The target was the bacterial transcriptional regulator YqjI.

Target sequence: MKRMCCGGLTDQGYWKSLINTGLTKLLVLKVLSKGPNHGYGILKELESITSGCCVPTFGTVYPILKELTRDGYAKVREDRQLKGAQKRRVYTLTPLGFEAYRTALEAWRSTIPYIYKAVESDDLVFIEDIRARLSG

Starting minibinder sequence: PSQEEEDRLVDRFIALAERRFGNAQKFKGMSEKEVRRLFRRFARAFYRRYAKPMGLSEDGKSDFRSFAADLRDLILHKLRKVN

Folding the sequences together gives this model.
Amino acid sequence: MKRMCCGGLTDQGYWKSLINTGLTKLLVLKVLSKGPNHGYGILKELESITSGCCVPTFGTVYPILKELTRDGYAKVREDRQLKGAQKRRVYTLTPLGFEAYRTALEAWRSTIPYIYKAVESDDLVFIEDIRARLSG
Amino acid sequence: PSQEEEDRLVDRFIALAERRFGNAQKFKGMSEKEVRRLFRRFARAFYRRYAKPMGLSEDGKSDFRSFAADLRDLILHKLRKVN
């Protein structure tokens, strides 16, 4: 049994993390659509895109990069940084990867109006009214 | 070794690294040189225990080194934000 009885589904951080997890593959595709990049560089771009909020971890991003490479959406090459630094695996979207990104964008863009409608702020006012009456 | 076995190795490395280095506050006040040394020791120990017995190809060894370098740089990036 978990000790945090009140921190589960009433924790906003839980919901933000869940939403961010659902977006991560789209965001990785977005970063790679801007040009070739390596694992650290991708995570830095994700930090910028999310304004530092709920940045995906290596544990989330690397399986996505492996999947994209395995399935032909990205290809990888070794590239050496200036001054003899360790070679890095640099990921580049393939034409199929760009097609996947376009499809993902279309799916998200067609769904966002539905999501917004489902979470309208008026429900928050209604819920606060209900909670006040149940307390009182 | 199969690609699946190599993928599981990487997953394990990430999980252990996140457990050891994921909380940058643990390293607050340490220099980048010190944390780099700790990570190198960790990565070398992981390689000897799990990767070397597996018998990675030269490509597999190169991939591990590249991946470890990316993870190291992220750890140091997070340290800079804490220090």

All structures and binding outcomes described here were computed rather than measured.

In the first step, the Ser66Val form was predicted to perform far worse against the target than the starting design, which served as the template. Ser66, in binder helix 3, had rested against target Arg88 and Arg89 and hydrogen-bonded to the Arg89 backbone. Valine is branched and cannot make that bond, but the variant had no reliable modelled placement, so the cause remained uncertain.

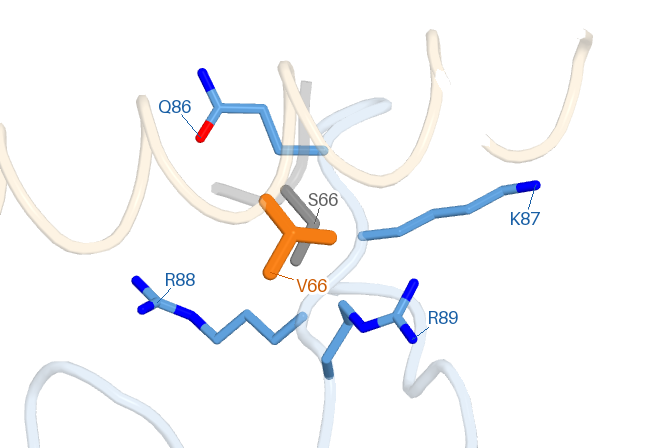
Ser66Val, with the old side chain in gray, the new one in orange and target Gln86, Lys87, Arg88 and Arg89 in blue. Here and below, any dashes link polar atoms that lie close in one sampled model; a bond that most other predictions lack is treated as absent in the text.

According to the prediction, Asp7Trp in helix 1 made the binder worse at holding the target, and it was set aside. Aspartate had formed a salt bridge with target Lys66, whereas tryptophan lay against Pro63 and Lys66 without pairing charges. The bulky ring may have been awkward to accommodate despite its added contact.

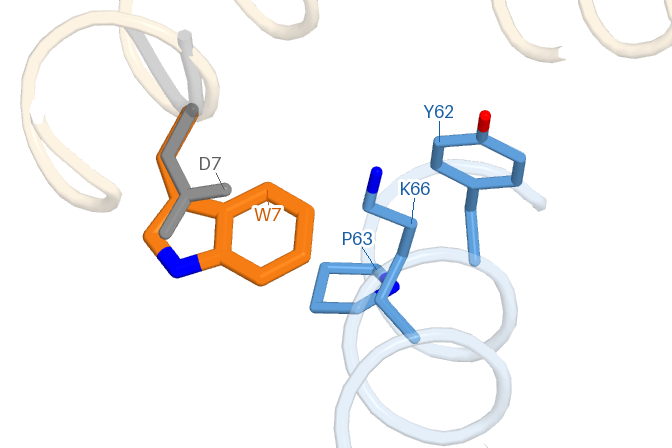
Asp7Trp near target Tyr62, Pro63 and Lys66, with the old binder superimposed on the new pose.

As for Leu71Phe in helix 3, the variant was expected to bind about as well as the template, which was retained. Both side chains met target Phe58, so an aromatic ring apparently offered nothing beyond the hydrophobic contact of leucine. Elsewhere, binder Asp7 lost its salt bridge to target Lys66.

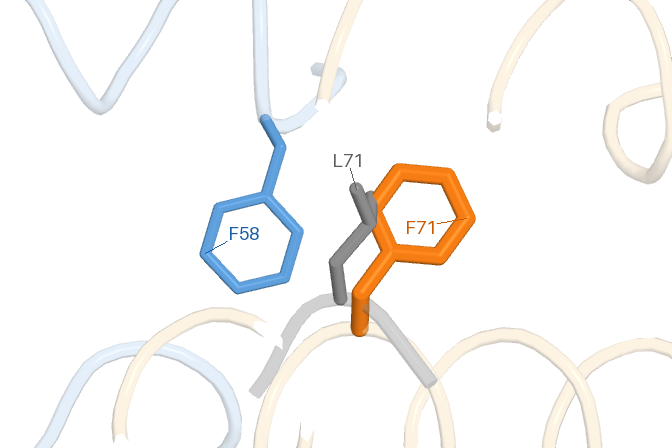
Leu71Phe beside target Phe58.

Against the target, the Ser66Arg form was computed to perform far worse than the template and was discarded. No dependable arrangement of the complex emerged. A long, positive side chain was plausibly unsuited to the place serine had occupied against target Arg88 and Arg89, both themselves positive.

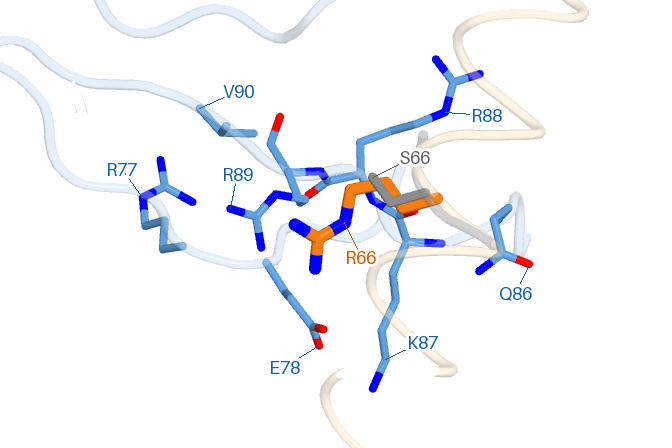
Ser66Arg superimposed on the template's pose, near target Glu78, Lys87, Arg88 and Arg89.

In the model, Asp7Ser left the binder no better or worse at holding the target, and the template stood. Serine made no lasting contact in place of the salt bridge to target Lys66. That bridge therefore seemed dispensable, suggesting that tryptophan had suffered from its bulk more than from the missing charge.

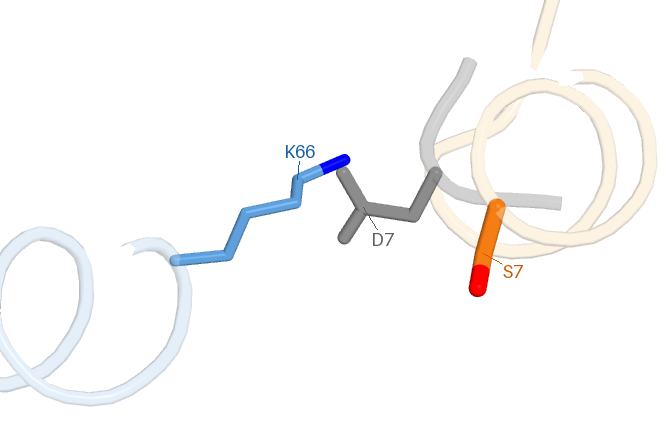
Asp7Ser beside target Lys66.

For Arg72Pro in helix 3, predicted binding was about the same, and the substitution was not adopted. Arginine had placed a positive charge near target Arg88, while proline had no consistent partner. Elsewhere, binder Glu18 gained a hydrogen bond to the target Phe58 backbone, binder Arg65 a salt bridge to target Glu78, and the binder Ala69 backbone a hydrogen bond to target Arg88. Proline's tendency to disturb helices may have offset these gains.

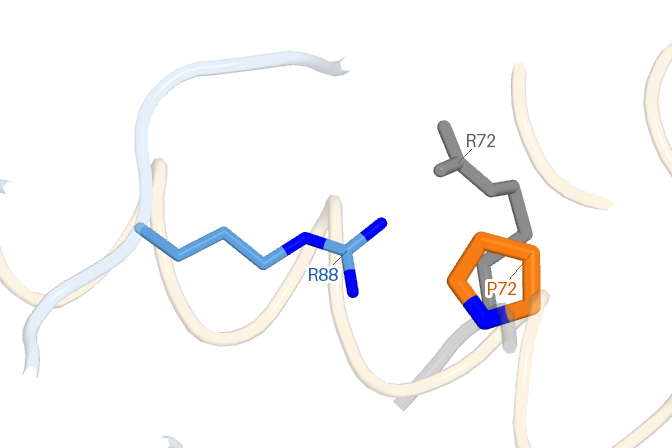
Arg72Pro beside target Arg88.

The Asp70Asn form performed worse than the template in the prediction and was dropped. From helix 3, Asp70 had formed a salt bridge with target Arg88 and hydrogen bonds to His38 and the Gly39 backbone. Asparagine still lay against target Gly39, Tyr40 and Phe58, but instead hydrogen-bonded to Arg88 and the Tyr40 backbone, and binder Leu74 lost contact with target Leu43. Because aspartate and asparagine are similar in size, the result pointed to the value of the charged carboxylate.

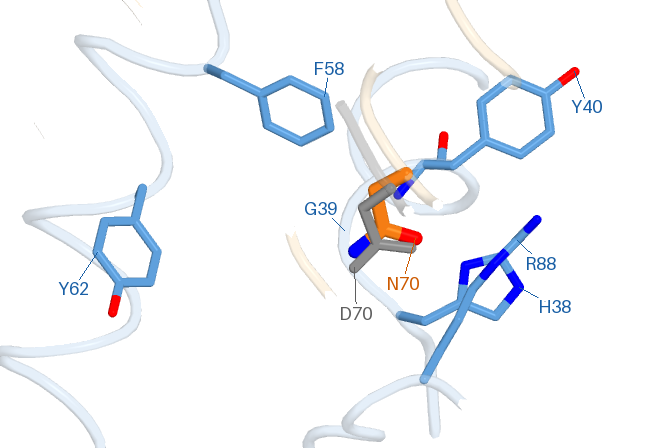
Asp70Asn among target His38, Gly39, Tyr40, Phe58 and Arg88.

By the calculation, Ser62Asn in helix 3 made the binder neither better nor worse at holding the target, so serine stayed. Its hydrogen bond to target Glu78 gave way to glancing contacts with Glu78 and Arg89, which implied that this bond contributed little.

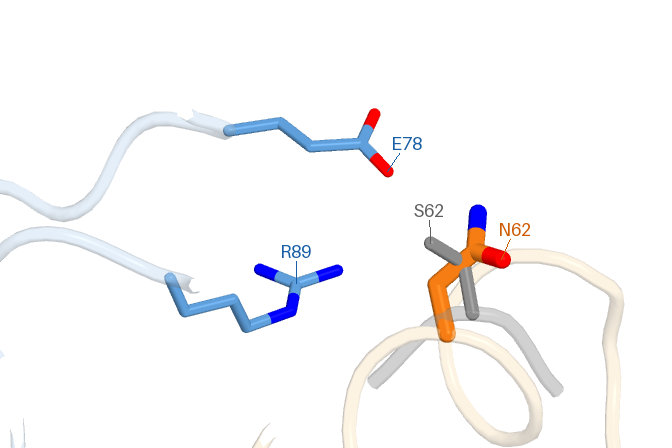
Ser62Asn near target Glu78 and Arg89.

In the case of Leu74Phe in helix 3, the variant was predicted to bind better, and it became the template. Phenylalanine kept leucine's contacts with target Tyr40, Leu43 and Phe58 and also reached Lys44, probably covering this largely hydrophobic patch more fully. Changes in helix 1 may have helped too: binder Asp11 now met target Tyr62, while binder Glu18 touched target Thr57 and hydrogen-bonded to the Phe58 backbone.

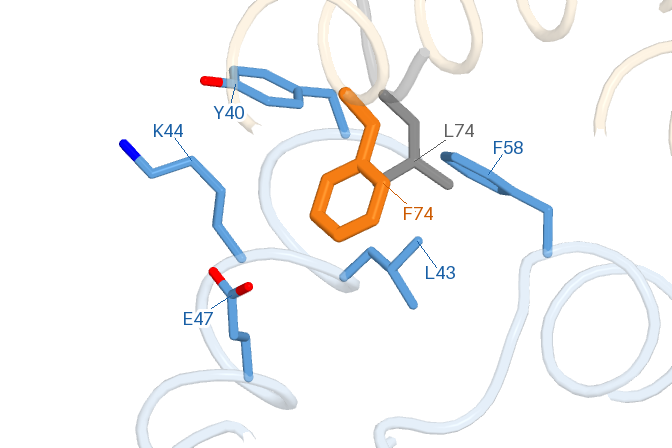
Leu74Phe among target Tyr40, Leu43, Lys44, Glu47 and Phe58.

In the next step, the Ser66Thr form was predicted to perform far worse than the new template and was rejected. Threonine touched target Lys87, Arg88 and Arg89 but, despite its hydroxyl, lacked serine's hydrogen bond to the Arg89 backbone. Binder Asp11 and Phe67 also lost contact with target Tyr62 and Leu65, respectively, and binder Ser62 lost a hydrogen bond to target Arg89. Even one extra methyl group appeared too much for this site.

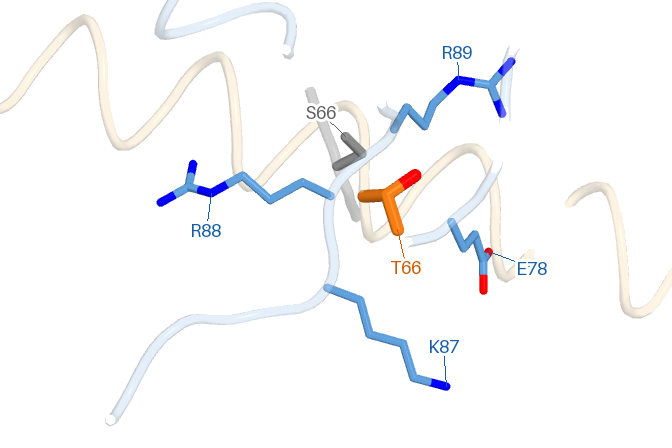
Ser66Thr near target Glu78, Lys87, Arg88 and Arg89.

According to the prediction, Ser66Val, now combined with Phe74, again made the binder much worse at holding the target, and serine was kept. Valine touched only target Arg89, without the backbone hydrogen bond. That arginine also lost its salt bridge with binder Asp59 and its hydrogen bond with binder Ser62, and binder Asp11 parted from target Tyr62. All the replacements at this position were consistent with a need for both small size and a well-placed hydroxyl.

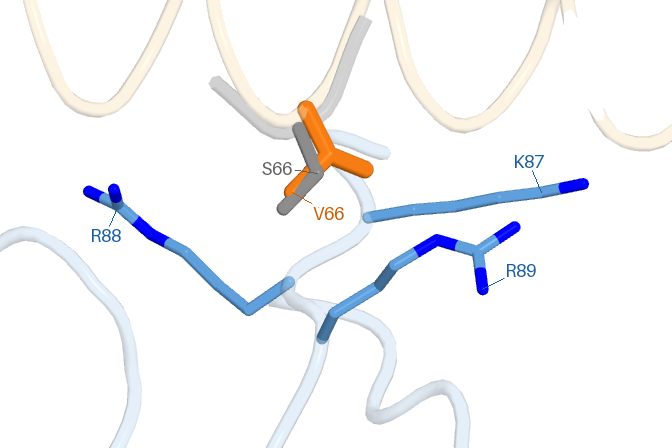
Ser66Val near target Lys87, Arg88 and Arg89.

With Gln3Glu in helix 1, the variant was expected to bind worse and was not carried forward. Glutamine had only grazed target Lys66, and glutamate found no stable partner despite its complementary charge. Binder Ser62 lost its hydrogen bond to target Arg89, and binder Phe67 its contact with target Leu65. The local contacts did not explain these distant losses or the outcome.

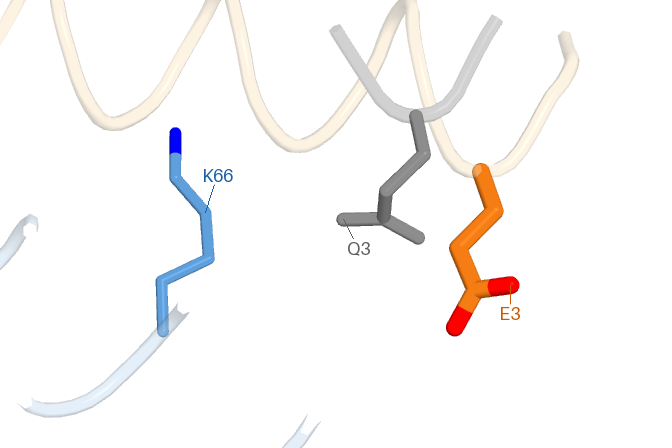
Gln3Glu near target Lys66.

Against the target, the modelled Asp70Lys form fared far worse than the template, which remained in place. Aspartate had paired with target Arg88 and hydrogen-bonded to His38 and the backbones of Gly39 and Tyr40. The variant could not be positioned with confidence, but a longer, positive side chain would presumably repel Arg88 and accept none of those bonds. Reversing the charge thus cost more than removing it.

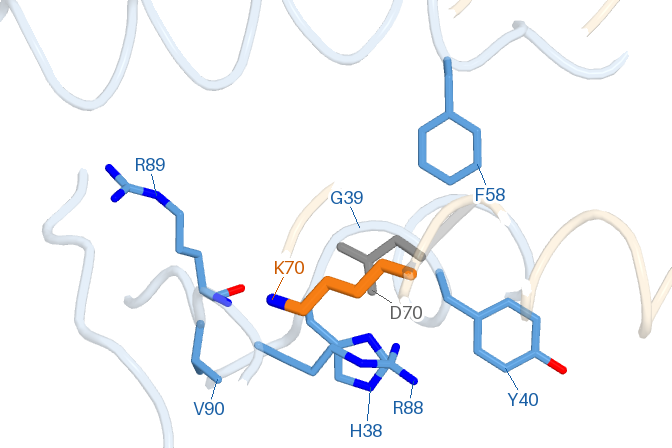
Asp70Lys superimposed on the template's pose, near target His38, Gly39, Tyr40, Phe58 and Arg88.

The calculation indicated that Asp11Leu in helix 1 made the binder better at holding the target, and it joined Leu74Phe in the template. Aspartate had touched only target Tyr62, whereas leucine lay across Gly59, Tyr62 and Pro63. This mostly nonpolar helical face probably suited a hydrocarbon side chain better than a carboxylate, which is costly to shield from water. The gain came even though binder Glu18 lost contact with target Thr57.

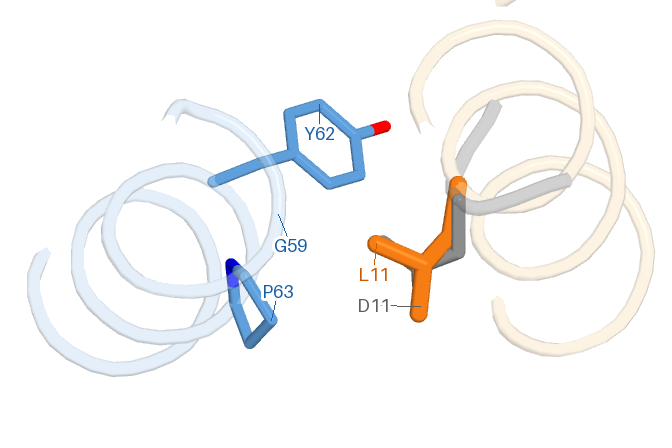
Asp11Leu beside target Gly59, Tyr62 and Pro63.

As for the neighbouring Val10Arg, the variant was predicted to bind worse and was set aside. Arginine kept valine's contact with target Tyr62 and added a hydrogen bond to it, but brought a positive charge close to target Lys66. Although binder Ile14 gained contact with target Gly59, binder Asp7 disengaged from target Lys66 and binder Leu11 from target Tyr62. Repulsion and disturbed packing likely outweighed the new bond.

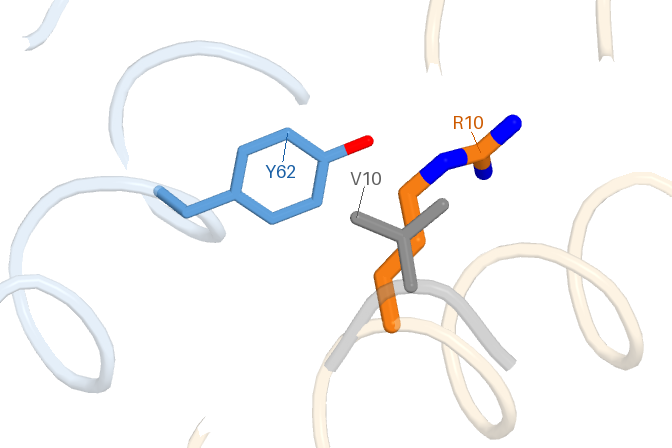
Val10Arg beside target Tyr62.

The Asp59Glu form, altered in helix 3, was computed to perform on a par with the template and was not adopted. Both acids formed a salt bridge with target Arg89, so this pairing seemed to tolerate the longer side chain.

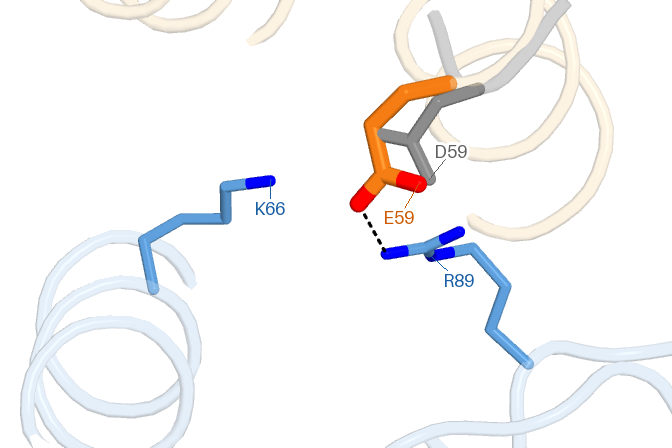
Asp59Glu near target Lys66 and Arg89.

The best design overall was Asp11Leu/Leu74Phe, which was predicted to bind far better than the starting design and had a confidently modelled interface.

Final sequence: PSQEEEDRLVLRFIALAERRFGNAQKFKGMSEKEVRRLFRRFARAFYRRYAKPMGLSEDGKSDFRSFAADLRDFILHKLRKVN

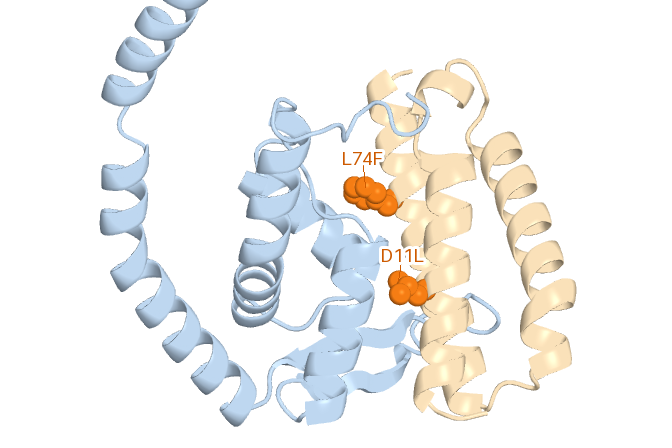
The final complex, with the target in pale blue, the binder in pale orange and the Asp11Leu/Leu74Phe side chains as orange spheres.

Taken together, the predictions favored a binder with two polar anchors in helix 3: a small serine at position 66, bonded to the target Arg89 backbone, and an aspartate at position 70, engaging target His38, Gly39, Tyr40 and Arg88. They also favored an aromatic ring at binder position 74, against target Tyr40, Leu43, Lys44 and Phe58, and a nonpolar leucine at position 11, against target Gly59, Tyr62 and Pro63. Binder Val10, Ile14, Phe67 and Leu71 completed the hydrophobic surface. Around it, binder Asp59, Asp63 and Asp73 paired with the target's arginines, and binder His77 and Lys81 with target Glu47, although most of these supporting residues were never varied.

The predictions tolerated, without rewarding, Asp7Ser, Asp59Glu, Ser62Asn, Leu71Phe and Arg72Pro. They disfavored bulky tryptophan at binder position 7, arginine at position 10 and, for unclear reasons, glutamate at position 3. Above all, they argued against enlarging binder Ser66 or giving up the negative charge of binder Asp70.